# Minibinder design against a Phanerochaete carnosa protein

The binder covered a surface of strands, adjoining loops, a short helix and a proline-rich tail on the fungal-type protein kinase domain-containing protein from Phanerochaete carnosa. All structures and changes in binding described here were computed rather than measured.

Target sequence, possibly a single domain of the protein: MGPHKHDHWFFSCHGVPGMKLLDARIGRFEGLDGRDDELCPASYVKVTCVIAIRGHRIFRRVKNVQRVRGGVPTPVPRHKVVRCIADAMFAFLNQAQPTDDHDWTFTFGPGCIEMEHLYLFEVRRYNKTLIPVFGYRSPNAGPAVMPEINAWINNPPAVV

Starting minibinder, 76 residues: MTLKEYFKEKYGIELNEDELELAKMALKFLLYAKKNGGDEVIIINPKNDEKRRKIYEGAYETYKEIIKVLEKEAKQ

Modelled complex:
């Protein structure tokens, strides 16, 4: 489990990319693919979550990822990592500091991007530093997208 | 053609296997939606990795092309 073997992790639920952050905050992981997969070795105690979103100051949050069972540190499961990142993102949303450059690409708050619309898509790991990539999905109100999503992914429409 | 071939031909991006998986996952995230159109995005860390950013952007452009095809078919 060296740093070079696990440079990045994807997160999905029932084969669909994205782990809903609100579910992670309340410990609802029943749909998380690979929920109990070991992402960090038992020697990991703390990690630094670095949230670097365009138009905002870099936000750093140290999280305790250590899991102890029967007095013994154990490897850190995927769901623990997800929960730690969800907590860091919640703190970011409460403390967000837009930069002076007035970049409005990602605006947070009521009527804009809210915690309930956020999903953890990917985490890139550099030693004990975790850099999450989030997804945004609007509230569900429309019809199902399409039954052949995998077909489109594997063979996009020919334009020529 | 395959997604790997599509990225090379359309965007000039040669994907290795890990990068192809990234592109597939990003495209799948974008395509899984209750509404067609631009409400789904991946919030990209702009400081870290220019090739990964281009892959996310390529996935978004591919998503838009797929939605155009689907909208055209729905009007028939």
């Amino acid at each position: 489990m060296g740093p070079h073997k696990h440079d990045h992790w994807f997160f999905s639920c029932h084969g669909v990319p994205g782990m809903k952050l609100l579910d992670a905050r309340i410990g609802r992981f029943e749909g998380l693919d690979g929920r109990d997969d070991e992402l960090c070795p038992a020697s990991y105690v703390k990690v630094t979550c670095v949230i670097a979103i365009r138009g905002h100051r870099i936000f750093r949050r140290v999280k305790n990822v250590q899991r102890v069972r029967g007095g013994v540190p154990t490897p850190v499961p995927r769901h623990k990592v997800v929960r730690c990142i969800a907590d860091a993102m919640f703190a970011f949303l409460n403390q967000a500091q837009p930069t002076d450059d007035h970049d409005w690409t990602f605006t947070f708050g009521p009527g804009c991007i809210e915690m309930e619309h956020l999903y953890l898509f990917e985490v890139r790991r550099y030693n004990k530093t975790l850099i999450p990539v989030f997804g945004y999905r609007s509230p569900n109100a429309g019809p199902a997208v399409m039954p052949e999503i995998n077909a489109w992914i594997n063979n996009p429409p020919a334009v020529v | 053609m395959t997604l790997k071939e599509y990225f090379k031909e359309k965007y000039g991006i040669e994907l290795n296997e890990d990068e192809l998986e990234l592109a597939k996952m990003a495209l799948k995230f974008l395509l899984y939606a209750k509404k067609n159109g631009g409400d789904e995005v991946i919030i990209i860390n702009p400081k870290n990795d220019e090739k990964r950013r281009k892959i996310y952007e390529g996935a978004y452009e591919t998503y838009k092309e797929i939605i155009k095809v689907l909208e055209k078919e729905a009007k028939q």

At the start, the binder's second helix lay against target residues including Pro17, Phe121 and Ile153, while its first and third helices reached the tail. Each step was made on the running best, initially this starting design.

Step 1. The mutation p.Tyr32Val was predicted to render the binder far less potent at binding the target. Tyr32, in the binder's second helix, had rested against target Val16 and Ile149, and the variant could not be placed reliably. A short, beta-branched valine may have lacked reach or weakened the helix.

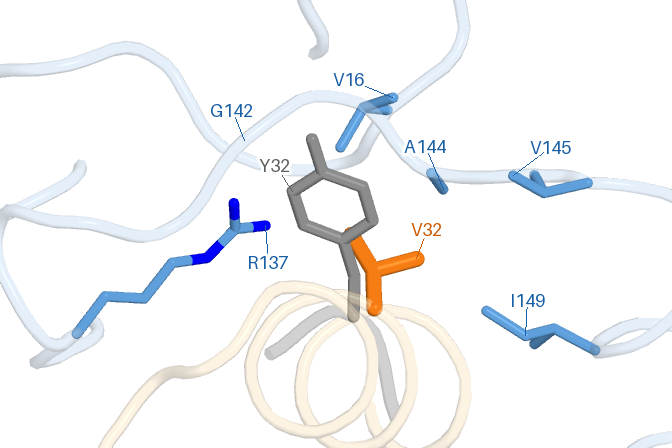
The p.Tyr32Val site, with the old side chain in gray, the new one in orange, and target residues including Val16 and Ile149 in blue. Throughout, dashed lines are the polar contacts of just the one model drawn; the text counts only contacts that most of the models share.

Step 2. Following p.Phe29Tyr, the binder was expected to bind much less tightly. Its second-helix Phe29 had nestled among target Pro17, Tyr119, Phe121, Gly135 and Arg137. No dependable complex emerged with tyrosine, perhaps because its hydroxyl was costly to bury there.

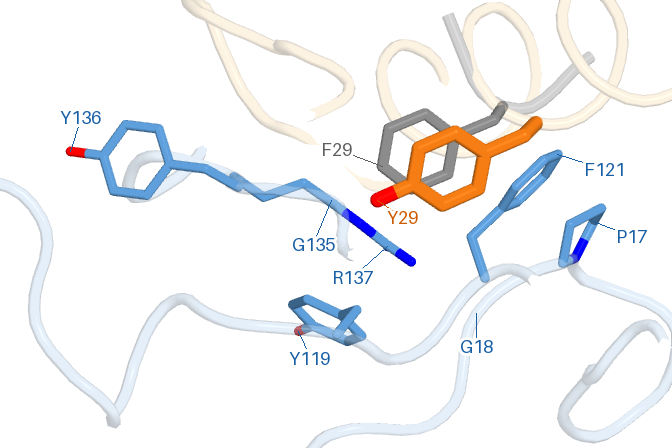
The p.Phe29Tyr site among target Pro17, Tyr119, Phe121 and Arg137.

Step 3. With p.Asn45Phe, the design ranked below the running best in predicted binding. This binder loop residue had only grazed target Ala52, and the ring merely brushed Ala52, Arg54 and Val133. Binder Pro46 gained contact with target Ile131, but binder Leu3 lost its backbone hydrogen bond to target Asn154, and binder Leu70 left target Met146. The ring apparently found no pocket.

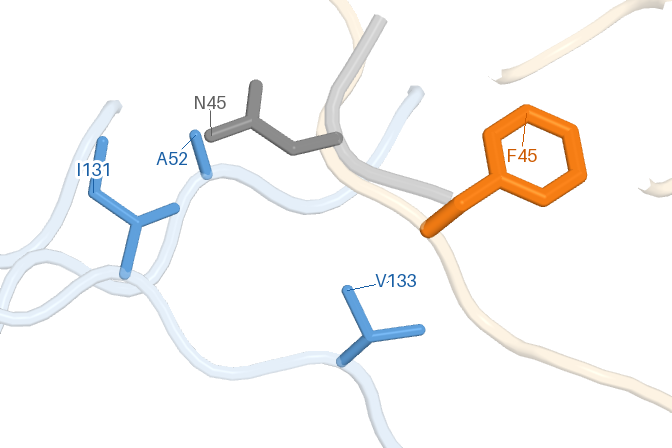
The p.Asn45Phe site with target Ala52, Ile131 and Val133.

Step 4. The mutation p.Pro46Ala left predicted binding about the same. Proline in this binder loop had skimmed target Ala52, whereas alanine, which has a free backbone NH, settled against it and formed a backbone hydrogen bond. Losses elsewhere, including the bond from binder Lys28 to target Gly15, may have offset that gain. The mutation was not kept.

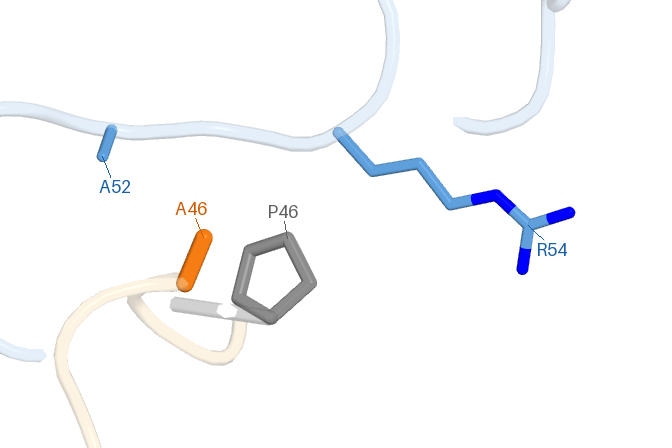
The p.Pro46Ala site with target Ala52 and Arg54.

Step 5. Following p.Phe29Leu, p.Ile44Leu and p.Leu70Val, the binder was predicted to bind less tightly. Leucine at 29 retained only target Pro17 and Phe121. Binder strand position 44 went from grazing target Phe106 to lying among Ile53, Phe106, Phe108, Phe134 and Tyr136, and third-helix position 70 added target Val145 and Pro147. Losing the aromatic ring may have outweighed these gains, though no mutation was isolated.

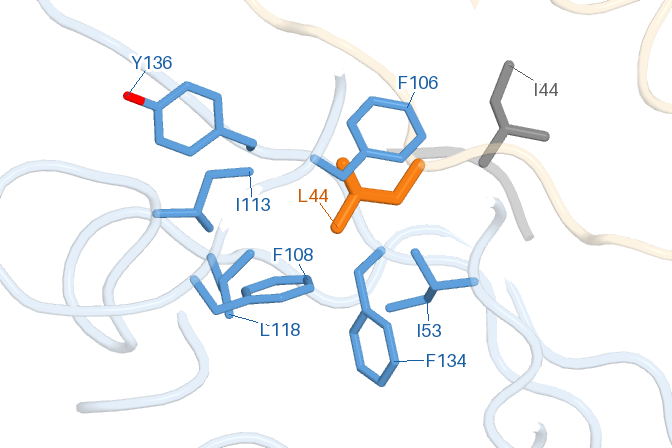
The p.Ile44Leu site with target Ile53, Phe106, Phe134 and Tyr136, the old binder overlaid on the new pose.

Step 6. With p.Phe29Trp, the design fell below the running best in modelled binding. Tryptophan kept phenylalanine's partners and added target Tyr136, but binder Leu3 lost its bond to target Asn154 and binder Lys47 left target Ile58. The larger ring may have shifted the binder's seating.

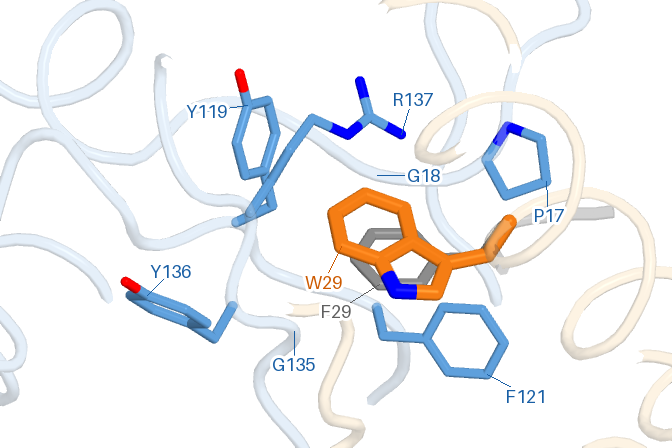
The p.Phe29Trp site among target Pro17, Tyr119, Phe121 and Tyr136.

Step 7. The mutation p.Leu22Phe rendered the binder far less potent in predicted binding. Leu22, in its second helix, had leaned on target Phe10, and the variant had no trustworthy placement. A rigid ring possibly crowded a spot that suited leucine.

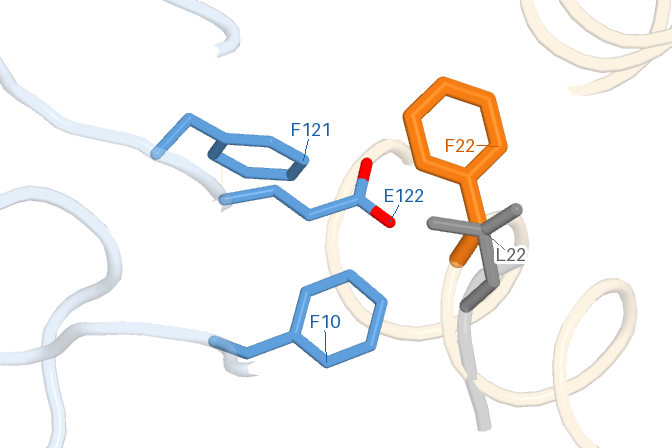
The p.Leu22Phe site with target Phe10, Phe121 and Glu122.

Step 8. Following p.Lys24Ala, p.Phe29Trp and p.Asp39Asn, much weaker binding was predicted. Binder Lys24 had contacted target Ile153 and hydrogen-bonded to Asn154, while binder Asp39 had scarcely reached target Ser138. The new complex was too uncertain to interpret. Tryptophan alone had cost less, suggesting that one or both of the other mutations added harm.

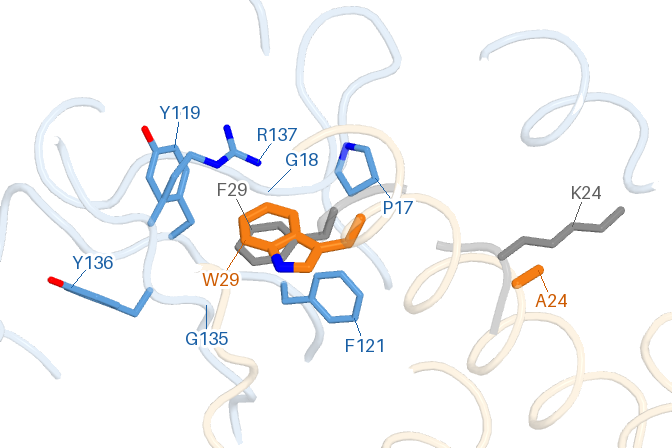
The p.Phe29Trp and p.Lys24Ala mutations with target Pro17, Tyr119 and Phe121.

Step 9. With p.Leu3Ile, p.Ala26Arg and p.Lys34Met, the design was predicted to rank far below the running best as a binder. Its first-helix Leu3 had engaged target Asn154 and Pro156, while its second-helix Ala26 and Lys34 had lightly touched target Phe121 and Gly142, respectively. Without a credible new pose, the contacts could not single out a cause.

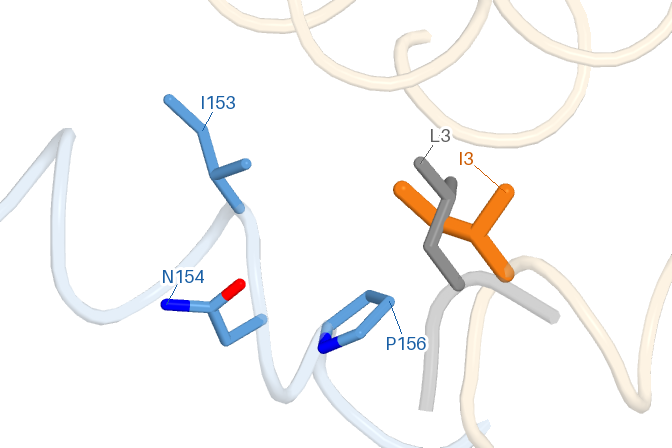
The p.Leu3Ile site with target Ile153, Asn154 and Pro156.

Step 10. The mutation p.Thr62Tyr was computed to make the binder far less potent at binding. Thr62, in its third helix, had sat against target Pro156, and no reliable arrangement was found with tyrosine. The stiff, proline-rich tail may have left too little room for the ring.

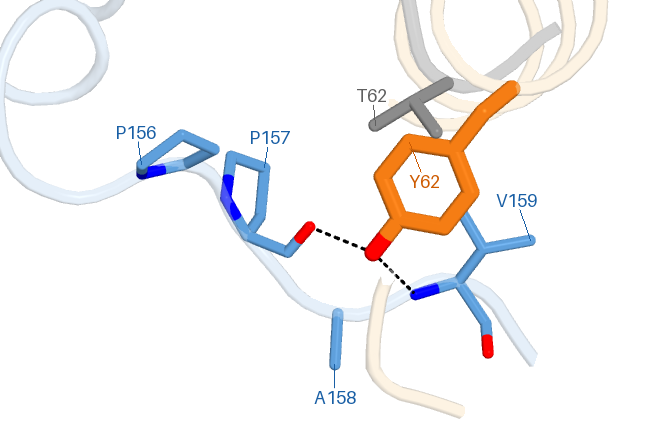
The p.Thr62Tyr site with target Pro156, Pro157 and Val159.

Step 11. Following p.Lys35Arg, the binder was expected to bind less tightly. Lys35, late in its second helix, had brushed target Gly142 and Pro143. Arginine preserved the charge but made no lasting contact, a small difference that did not clearly explain the loss.

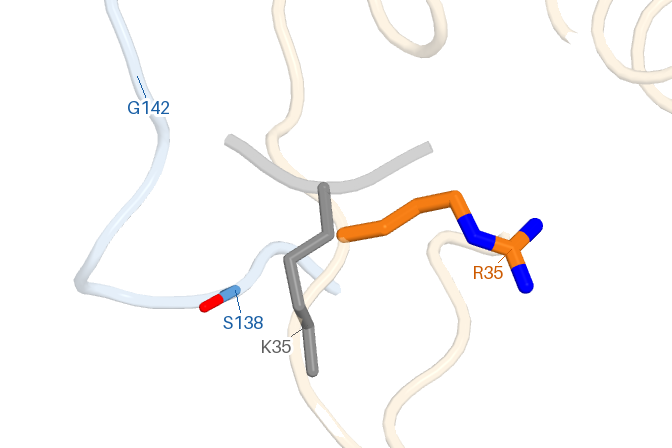
The p.Lys35Arg site with target Ser138 and Gly142.

Step 12. With p.Gly38Gln, the design ranked above the running best in predicted binding and replaced it. Glycine in this binder loop had no stable partner, whereas glutamine lay against target Arg137 and Ser138 and hydrogen-bonded to the Ser138 backbone. Binder Gly37 also gained a backbone bond to target Gly142, although bonds to target Asn154 and Gly15 were lost. The long, polar side chain plausibly secured the two loops together.

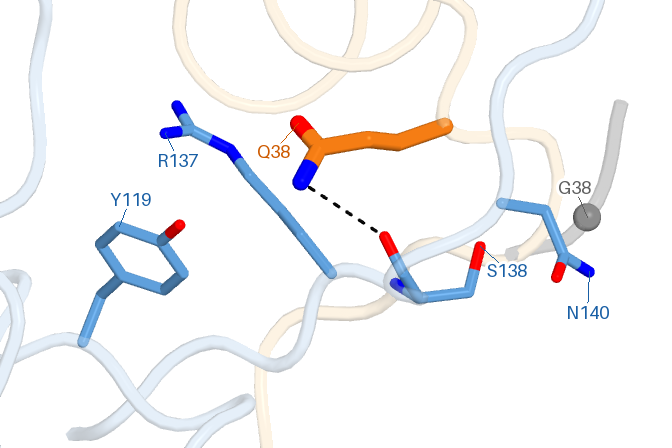
The p.Gly38Gln site with target Arg137, Ser138 and Asn140, the old binder overlaid on the new pose.

Step 13. The mutation p.Tyr32Glu was predicted to render the binder more potent at binding, and was carried forward with p.Gly38Gln. Glutamate kept tyrosine's contacts with target Val16 and Ile149. Binder Lys28 regained its bond to target Gly15, and binder Lys34 formed a backbone bond with target Val145. Glutamate offers more reach and helix propensity than valine, and its charge may have suited nearby target Arg137, though no salt bridge appeared.

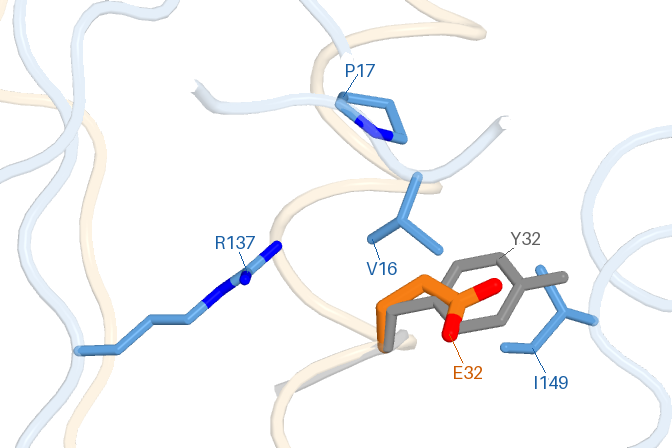
The p.Tyr32Glu site with target Val16, Arg137 and Ile149.

Step 14. Following p.Lys28Gln, p.Glu32Tyr and p.Lys47Leu, the binder was modelled as binding much less tightly. Binder position 28 lost its bond to target Gly15, while position 32 kept the same partners. In the binder's loop, leucine at 47 exchanged packing against target Ala52 and Ile58 for Ile53 and Arg54, and lost a hydrogen bond to the target's His56 backbone. Undoing the previous step probably contributed, but the effects were not separated.

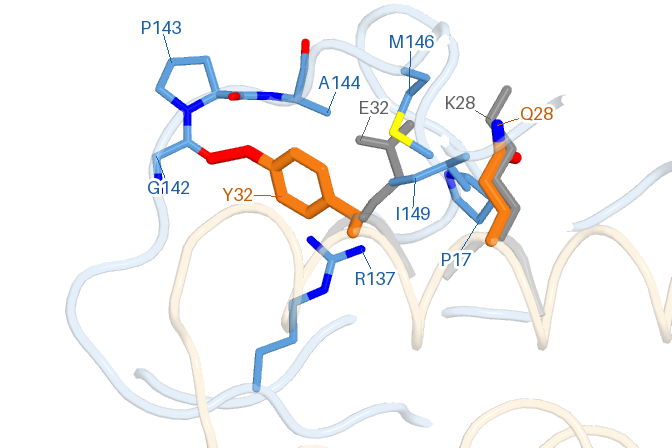
The p.Lys28Gln and p.Glu32Tyr mutations with target Pro17, Arg137 and Ile149.

Step 15. With p.Lys28Gln alone, the design ranked below the running best in computed binding. Glutamine preserved lysine's contacts with target Pro17 and Ile153, and even the hydrogen bond to Gly15. Binder Lys35 lost a backbone bond to target Val145, but contacts at the mutated site did not explain the decline.

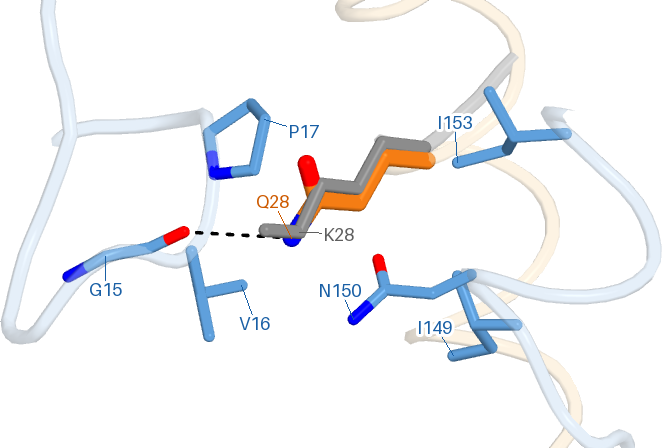
The p.Lys28Gln site with target Gly15, Pro17 and Ile153.

Step 16. Together, p.Lys28Gln, p.Ile42Asp and p.Asn45Asp were predicted to render the binder more potent at binding, and all were kept. Binder Asp45 formed a salt bridge with target Arg124, where asparagine had made only glancing contacts. On the binder's strand, Asp42 gave up packing against target Phe106 and Tyr136 but retained the backbone bond to Tyr136. Binder Gln28 lacked the bond to target Gly15. Since glutamine alone had hurt, the gain probably depended on one or both aspartates, with the salt bridge a plausible cause.

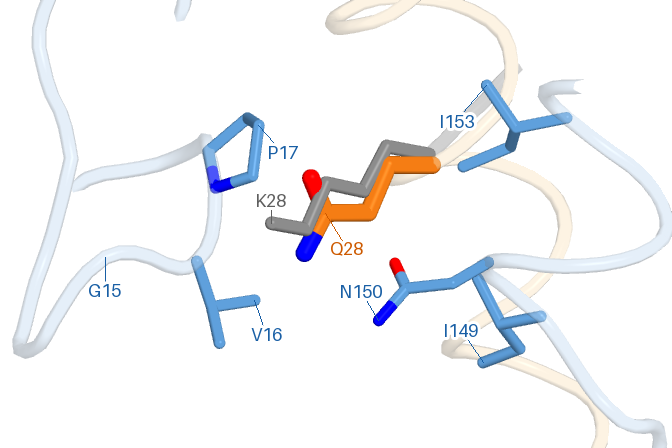
The p.Lys28Gln site with target Gly15, Pro17, Ile149 and Ile153.

Step 17. Following p.Ala26Arg, the binder was expected to bind far less tightly. Alanine had just reached target Phe121, and arginine yielded no convincing complex. A long, charged side chain probably fitted poorly beside that ring, which could also account for step 9.

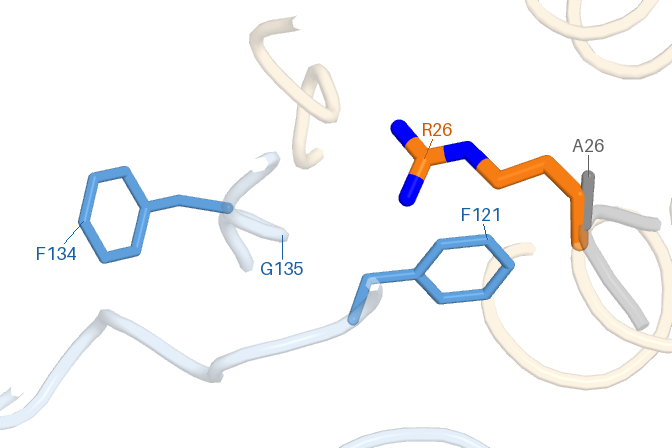
The p.Ala26Arg site with target Phe121, Phe134 and Gly135, the variant overlaid on the earlier design's pose.

Step 18. With p.Lys10Glu, p.Met25Ala and p.Leu27Phe, the design ranked below the running best in predicted binding. Binder position 10, in the first helix, lost target Val159. In the second helix, alanine kept methionine's target partners Phe10, Pro17 and Phe121, while position 27 moved from target Ile153 to Trp152 and Pro156. Binder Tyr6 also left target Pro156. A looser hold on the tail or thinner packing at 25 may have been responsible.

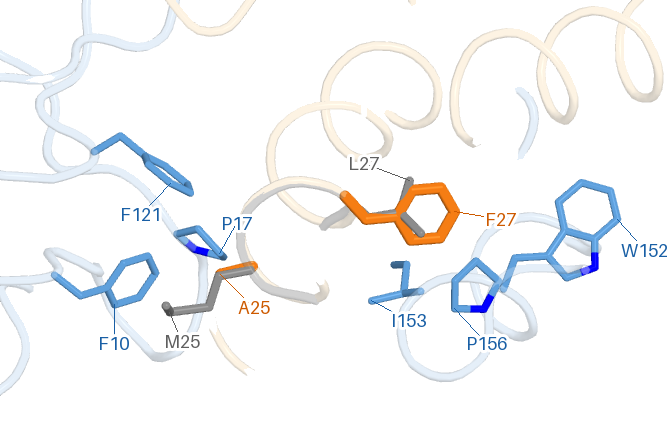
The p.Met25Ala and p.Leu27Phe mutations with target Phe10, Phe121, Trp152 and Pro156.

The best design overall came from step 16 and carried p.Lys28Gln, p.Tyr32Glu, p.Gly38Gln, p.Ile42Asp and p.Asn45Asp. It ranked far above the start in predicted binding, with a confidently modelled interface.

Final sequence: MTLKEYFKEKYGIELNEDELELAKMALQFLLEAKKNGQDEVDIIDPKNDEKRRKIYEGAYETYKEIIKVLEKEAKQ

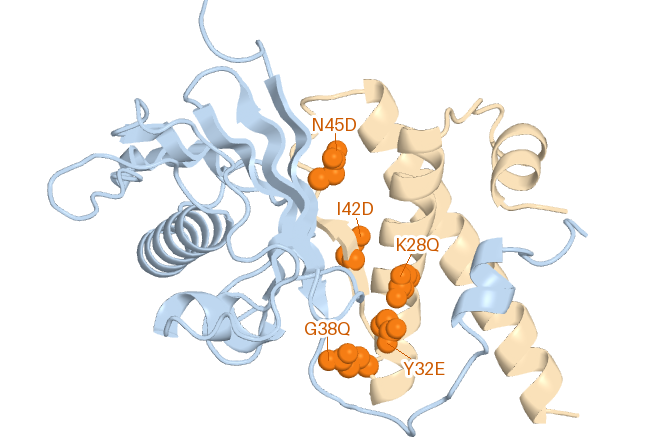
The whole final complex, with the target pale blue, the binder pale orange and side chains that differ from the start as orange spheres.

The predictions favored a hydrophobic face on the binder's second helix, with Leu22, Met25 and Phe29 covering target Phe10, Pro17 and Phe121. Phenylalanine fared best at binder position 29, and small alanine suited 26. In the final model, binder Tyr6, Ile66, Val69 and Leu70 covered the target's Trp152 and tail, while binder Ile44 reached the aromatic patch around target Phe106 and Phe134 without needing to become leucine.

Around that core, the predictions favored polar binder side chains: glutamine at 38 to reach the target's Ser138 backbone, glutamate at 32 and, less certainly, aspartate at 45 opposite target Arg124. Binder Gln28 and Asp42 were supported only in combination with that aspartate. The changes to avoid, by these predictions, were extra bulk at binder positions 22, 26, 29 and 62, valine at 32, arginine at 35 and phenylalanine at 45.